# Fitting a minibinder to a Cenarchaeum orotate phosphoribosyltransferase

A tryptophan on a strand, beside largely nonpolar helices, marks the site on our target, orotate phosphoribosyltransferase from an unclassified Cenarchaeum.

Target sequence: MMNPFIDDLKSTKFIDLKDGLYNIIKERVWIKSDKPFKLASGITSSEYFNIKNLGSDGLALAAALLYKMIQKTDTASIGGLESGAIPLSVATSCMSLAQKSTAPLEWFYVRKDIKGHGTGNTIEGRPAPPVMILDDVITSGGSSLKAIRAIKDQNIDYIGTMCVLFRGDKEHKMALEEEGSFQYIFSHNDFQ

Starting 64-residue binder: KLKELIEKFKEAAKNPDNLAEAFQLMFELVKIAGPKIFFEAVAFLSSRDPESLKKFVEAAEKEA

All structures and binding effects here are computed, not measured. Mutations are always in the binder, and each mutant is built on and compared with the incumbent, the best design so far.

## Mutant 1

Q: What does K10→R + Q24→R + F39→E do? K10 (helix 1) has no steady contact, Q24 (helix 2) hydrogen-bonds to target W107, and F39 (helix 3) grazes target S56.

A: Predicted binding is reduced, and no reliable pose emerges. Losing the hydrogen bond may contribute, but no mutation is isolated.

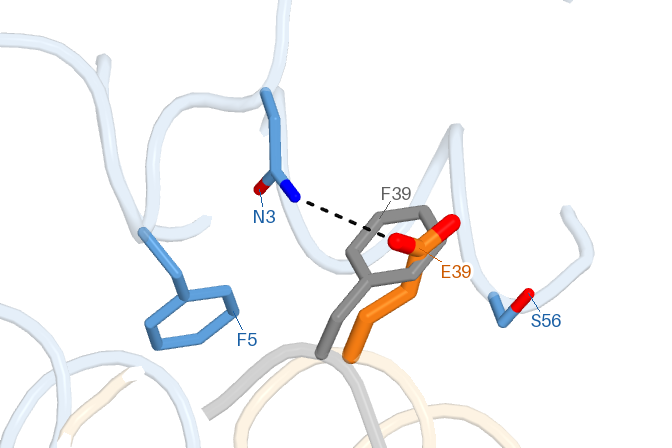
F39→E near target N3, F5 and S56, with the old side chain gray, the new orange and target residues blue. Dashes in these pictures mark polar contacts in a single prediction; the description keeps to bonds found in a majority of the models.

## Mutant 2

Q: How does V42→T + A43→W + L45→F fare in helix 3? V42 contacts target S56, L59 and A60, A43 skims S56, and L45 covers target P87, V90 and A91.

A: It is predicted to be deleterious, with uncertain docking. Added polarity or bulk may suit this mostly nonpolar patch poorly.

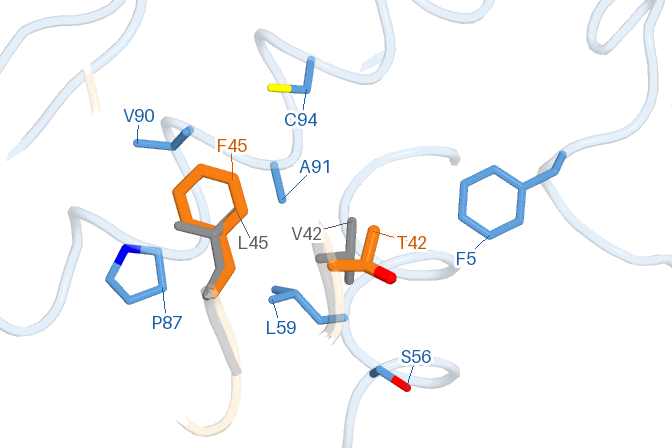
V42→T + L45→F overlaid on the earlier pose, near target L59, P87 and V90.

## Mutant 3

Q: What about F27→P + F39→L + L45→K? F27 (helix 2) lies against target S93, L97 and W107, while F39 brushes target S56 and L45 meets target V90.

A: The combination is predicted to be damaging, leaving no convincing complex. Proline probably disrupts the helix, and lysine would bring charge among nonpolar neighbours.

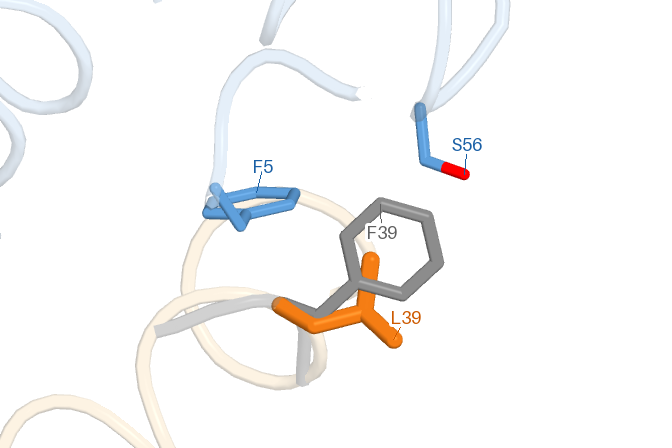
F39→L overlaid on the earlier pose, near target F5 and S56.

## Mutant 4

Q: What follows from Q24→Y + P35→I + F38→V? Q24 contacts target W107, loop residue P35 touches target A98, and F38 (helix 3) spans target C94, M95 and A98.

A: Predicted binding drops, and placement is unresolved. Valine may underfill the ring's space, and the loop may miss proline's rigidity.

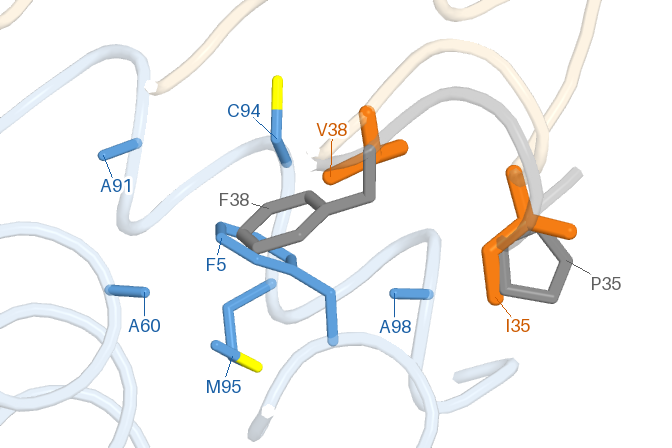
F38→V + P35→I beside target C94, M95 and A98.

## Mutant 5

Q: And A20→W + V30→W + F38→I? In helix 2, A20 touches target Y109 and V30 meets target C94 and L97; F38 also leans on C94.

A: This is predicted to be neutral, so the incumbent stays. The pose differs, however: W20 meets target N3, F5 and A60, W30 target I86 and P87, and I38 target V90 and W107. The tryptophans may need room that the original arrangement lacks.

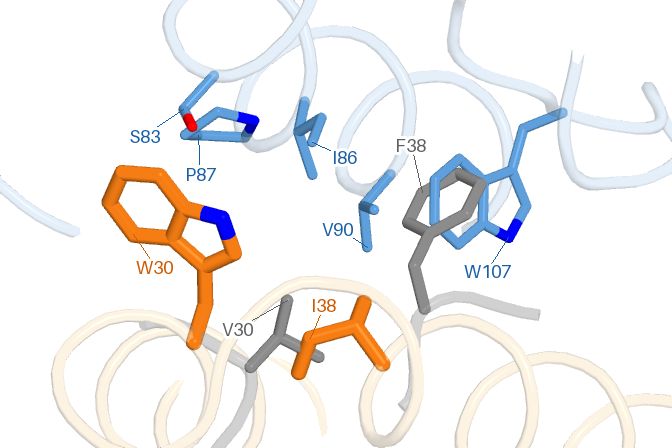
F38→I + V30→W near target I86, P87, V90 and W107, with the old binder overlaid on the new pose.

## Mutant 6

Q: How does Q24→I + K31→W + P35→W compare? Q24, K31 (helix 2) and P35 touch target W107, L97 and A98, respectively.

A: Predicted binding is reduced, with no dependable pose. Isoleucine cannot make glutamine's hydrogen bond, and the tryptophans may crowd the region around the loop.

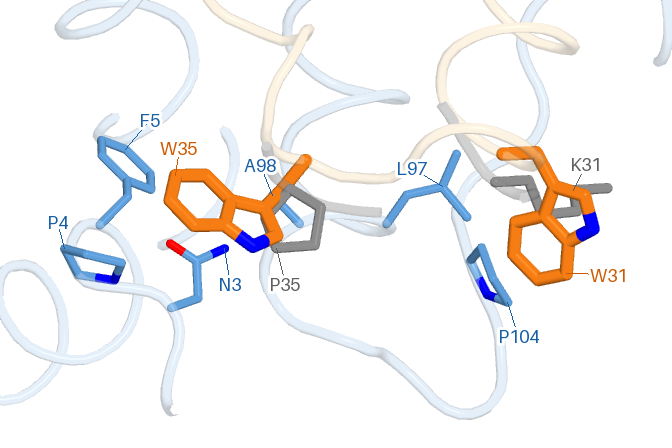
K31→W + P35→W near target F5, L97 and A98.

## Mutant 7

Q: What happens with A20→G + V30→I + E40→P? A20 meets target Y109, V30 touches target C94 and L97, and E40 (helix 3) lacks a steady partner.

A: The set is predicted to be deleterious, and docking is unclear. Proline within a helix is a plausible cause.

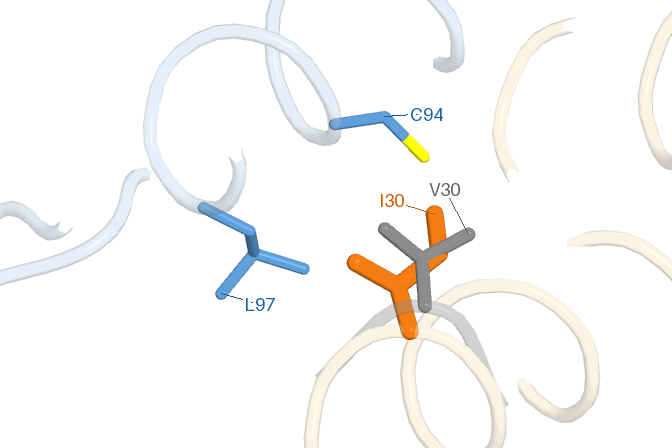
V30→I overlaid on the earlier pose, beside target C94 and L97.

## Mutant 8

Q: Where does A20→G + F23→L + F27→K lead? Along helix 2, A20 contacts target Y109, F23 target I86 and W107, and F27 target S93, L97 and W107.

A: Predicted binding falls, without a credible pose. Lysine is probably a poor substitute for the ring between target L97 and W107.

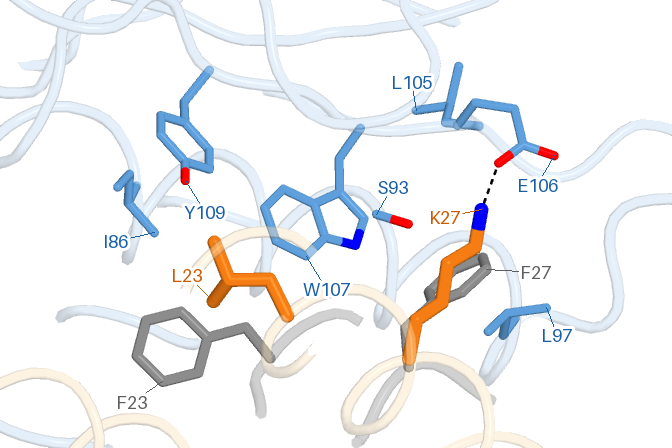
F27→K + F23→L near target I86, L97 and W107.

## Mutant 9

Q: What of K31→Y + V42→Q + R48→M? K31 rests on target L97, V42 on target L59 and A60, and loop residue R48 skims target P87.

A: These are predicted to be damaging together, leaving placement uncertain. Glutamine may be too long and polar for valine's niche.

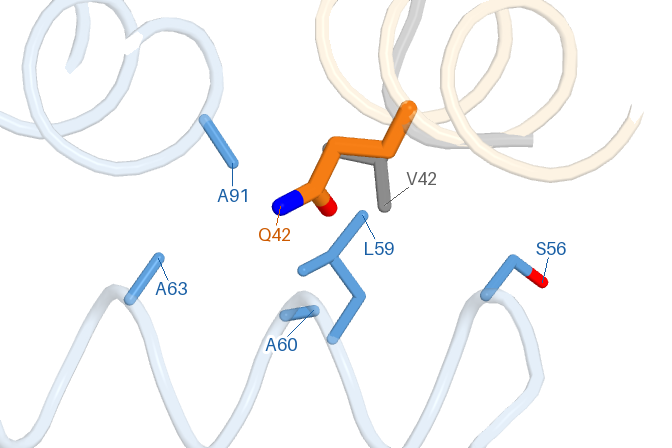
V42→Q among target S56, L59 and A60.

## Mutant 10

Q: How does F23→G + M26→L + F39→E fare? F23 lies against target I86 and W107, M26 (helix 2) grazes target V90, and F39 brushes target S56.

A: Predicted binding is greatly improved, making this the incumbent. G23 and L26 make only light contact, but binder L19 now reaches target I86 and P87, while E39 and V42 meet target F5. Removing the ring at 23 may let the helices settle differently, though no mutation can be credited alone.

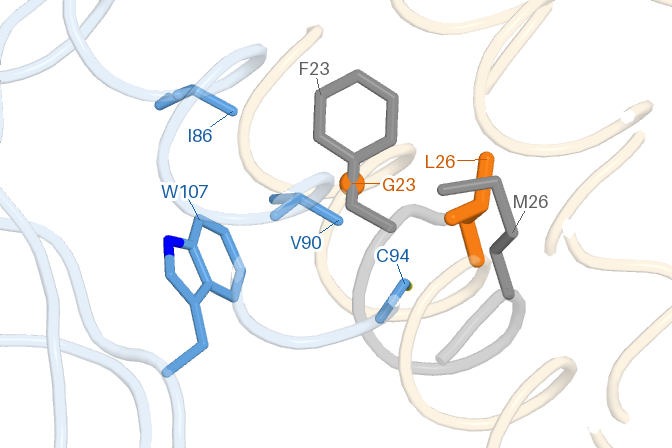
F23→G + M26→L near target I86, V90, C94 and W107.

## Mutant 11

Q: What does L26→F + F27→I + S46→N do? L26 skims target V90 and C94, F27 contacts target S93 and L97, and S46 (helix 3) hydrogen-bonds to the target backbone at G55 and S56.

A: It is predicted to be strongly deleterious, with no reliable pose. Redistributed bulk may spoil helix 2's fit, and asparagine may not reproduce serine's bonds.

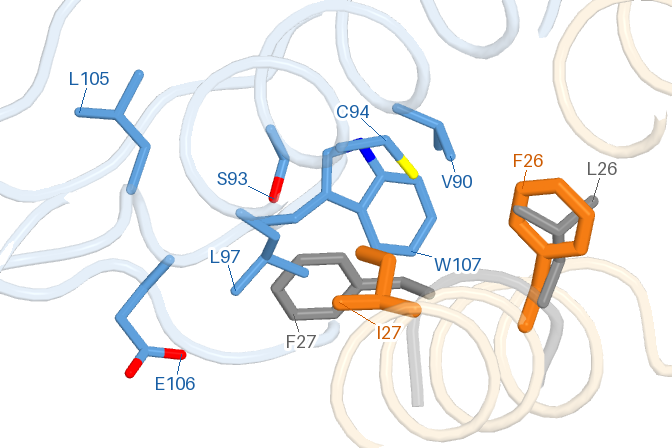
F27→I + L26→F near target V90, L97 and W107.

## Mutant 12

Q: And A20→G + K31→R + P50→F? A20 touches target Y109; K31 contacts target L97 and forms a salt bridge with target E106, near the target's like-charged R126. P50 (helix 4) has no steady contact.

A: Predicted binding is improved, and this becomes the incumbent. R31 keeps lysine's contacts, G20 touches lightly, and F50 finds no steady partner. Q24 gains target Y109, while S46 loses its bond to target G55. These shifts do not clearly explain the gain.

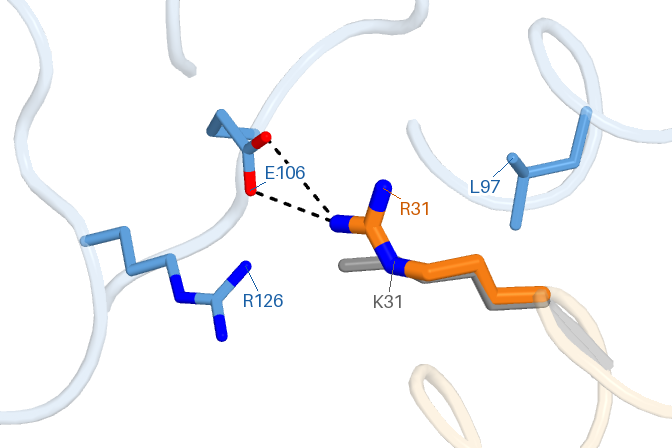
K31→R beside target L97, E106 and R126.

## Mutant 13

Q: What comes of L26→Y + R31→Y + V42→Y? L26 grazes target V90 and C94, R31 pairs with target E106, and V42 nestles among target F5, S56, L59 and A60.

A: Predicted binding is sharply reduced, and no convincing complex forms. Tyrosine cannot keep the salt bridge and probably overfills position 42.

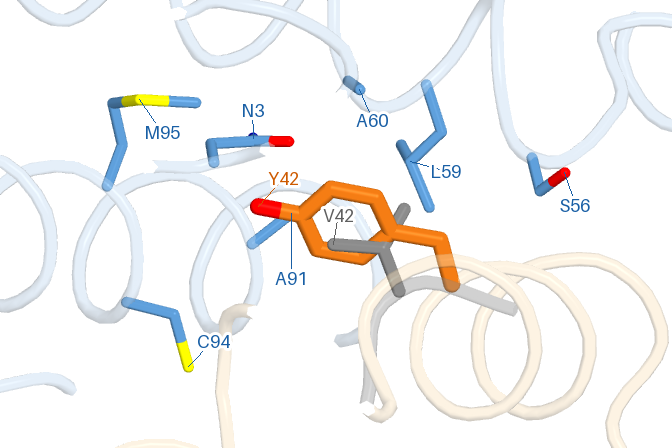
V42→Y among target S56, L59 and A60.

## Mutant 14

Q: How does L26→V + F38→W + S46→H compare? L26 brushes target V90 and C94, F38 covers target F5, C94, M95 and A98, and S46 bonds to the backbone of target S56.

A: It is predicted to be severely damaging. V26 rests on target V90, W38 trades target C94 for A60, H46 bonds to the backbone of target G55, and Q24 loses target Y109. Contacts remain plentiful, but the larger side chains may disturb the fit.

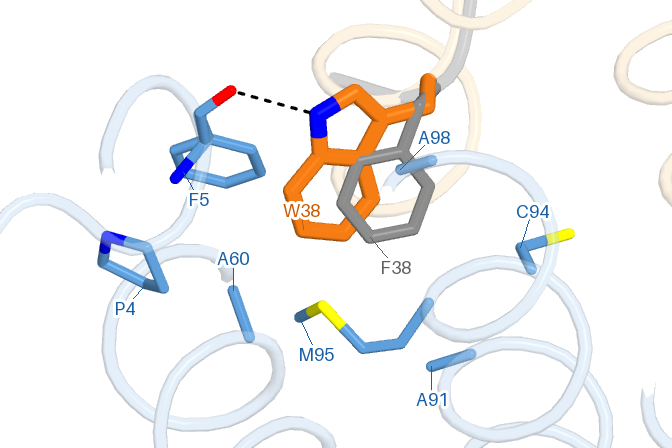
F38→W near target F5, A60, M95 and A98.

## Mutant 15

Q: What about K1→G + E21→K + Q24→M? Terminal K1 has no steady contact, E21 (helix 2) skims target Y109, and Q24 lies on target W107 and Y109.

A: Predicted binding is essentially unchanged, and the incumbent stays. M24 keeps glutamine's partners and adds target G125, while G1 and K21 remain peripheral. Position 24 apparently need not be polar here.

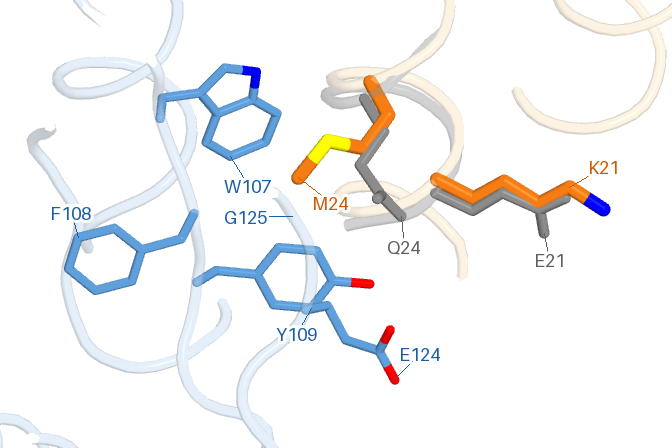
Q24→M + E21→K near target W107, Y109 and G125.

## Mutant 16

Q: What follows from G23→K + F27→M + R31→Y? G23 grazes target V90 and W107, F27 contacts target S93, L97, E106 and W107, and R31 pairs with E106.

A: The mutant is predicted to be highly deleterious, with docking unresolved. Charge at 23, the missing ring at 27 and the lost salt bridge could each contribute.

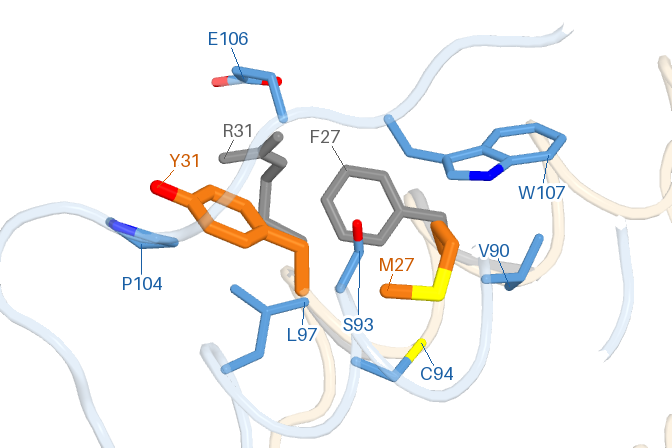
F27→M + R31→Y overlaid on the earlier pose, near target L97, E106 and W107.

## What this target wants

The best design is mutant 12, with predicted binding far above the start. It carries A20→G + F23→G + M26→L + K31→R + F39→E + P50→F.

Final sequence: KLKELIEKFKEAAKNPDNLGEAGQLLFELVRIAGPKIFEEAVAFLSSRDFESLKKFVEAAEKEA

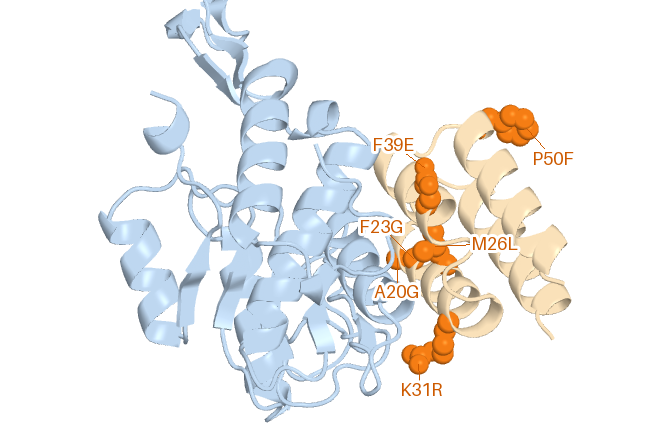
The final complex, with the target pale blue, the binder pale orange and side chains differing from the start as orange spheres.

Because mutations come in groups, preferences at single positions are inferences. On helix 2, the predictions favor leucine at 19 against target I86 and P87, glutamine or methionine at 24 over target W107 and Y109, and phenylalanine at 27 with valine at 30 around target L97. They also favor minimal bulk at 20 and 23, and a positive side chain at 31 facing target E106.

Beyond that helix, they favor proline at 35 by target A98, phenylalanine at 38 on target C94 and M95, and compact valine at 42 by target L59. Glutamate fits at 39 beside target F5, leucine at 45 covers target V90, and serine at 46 bonds to the target backbone.

The predictions disfavor combinations that put proline inside a helix, lysine at 23, 27 or 45, an aromatic ring at 31, or larger side chains at 42 and 46.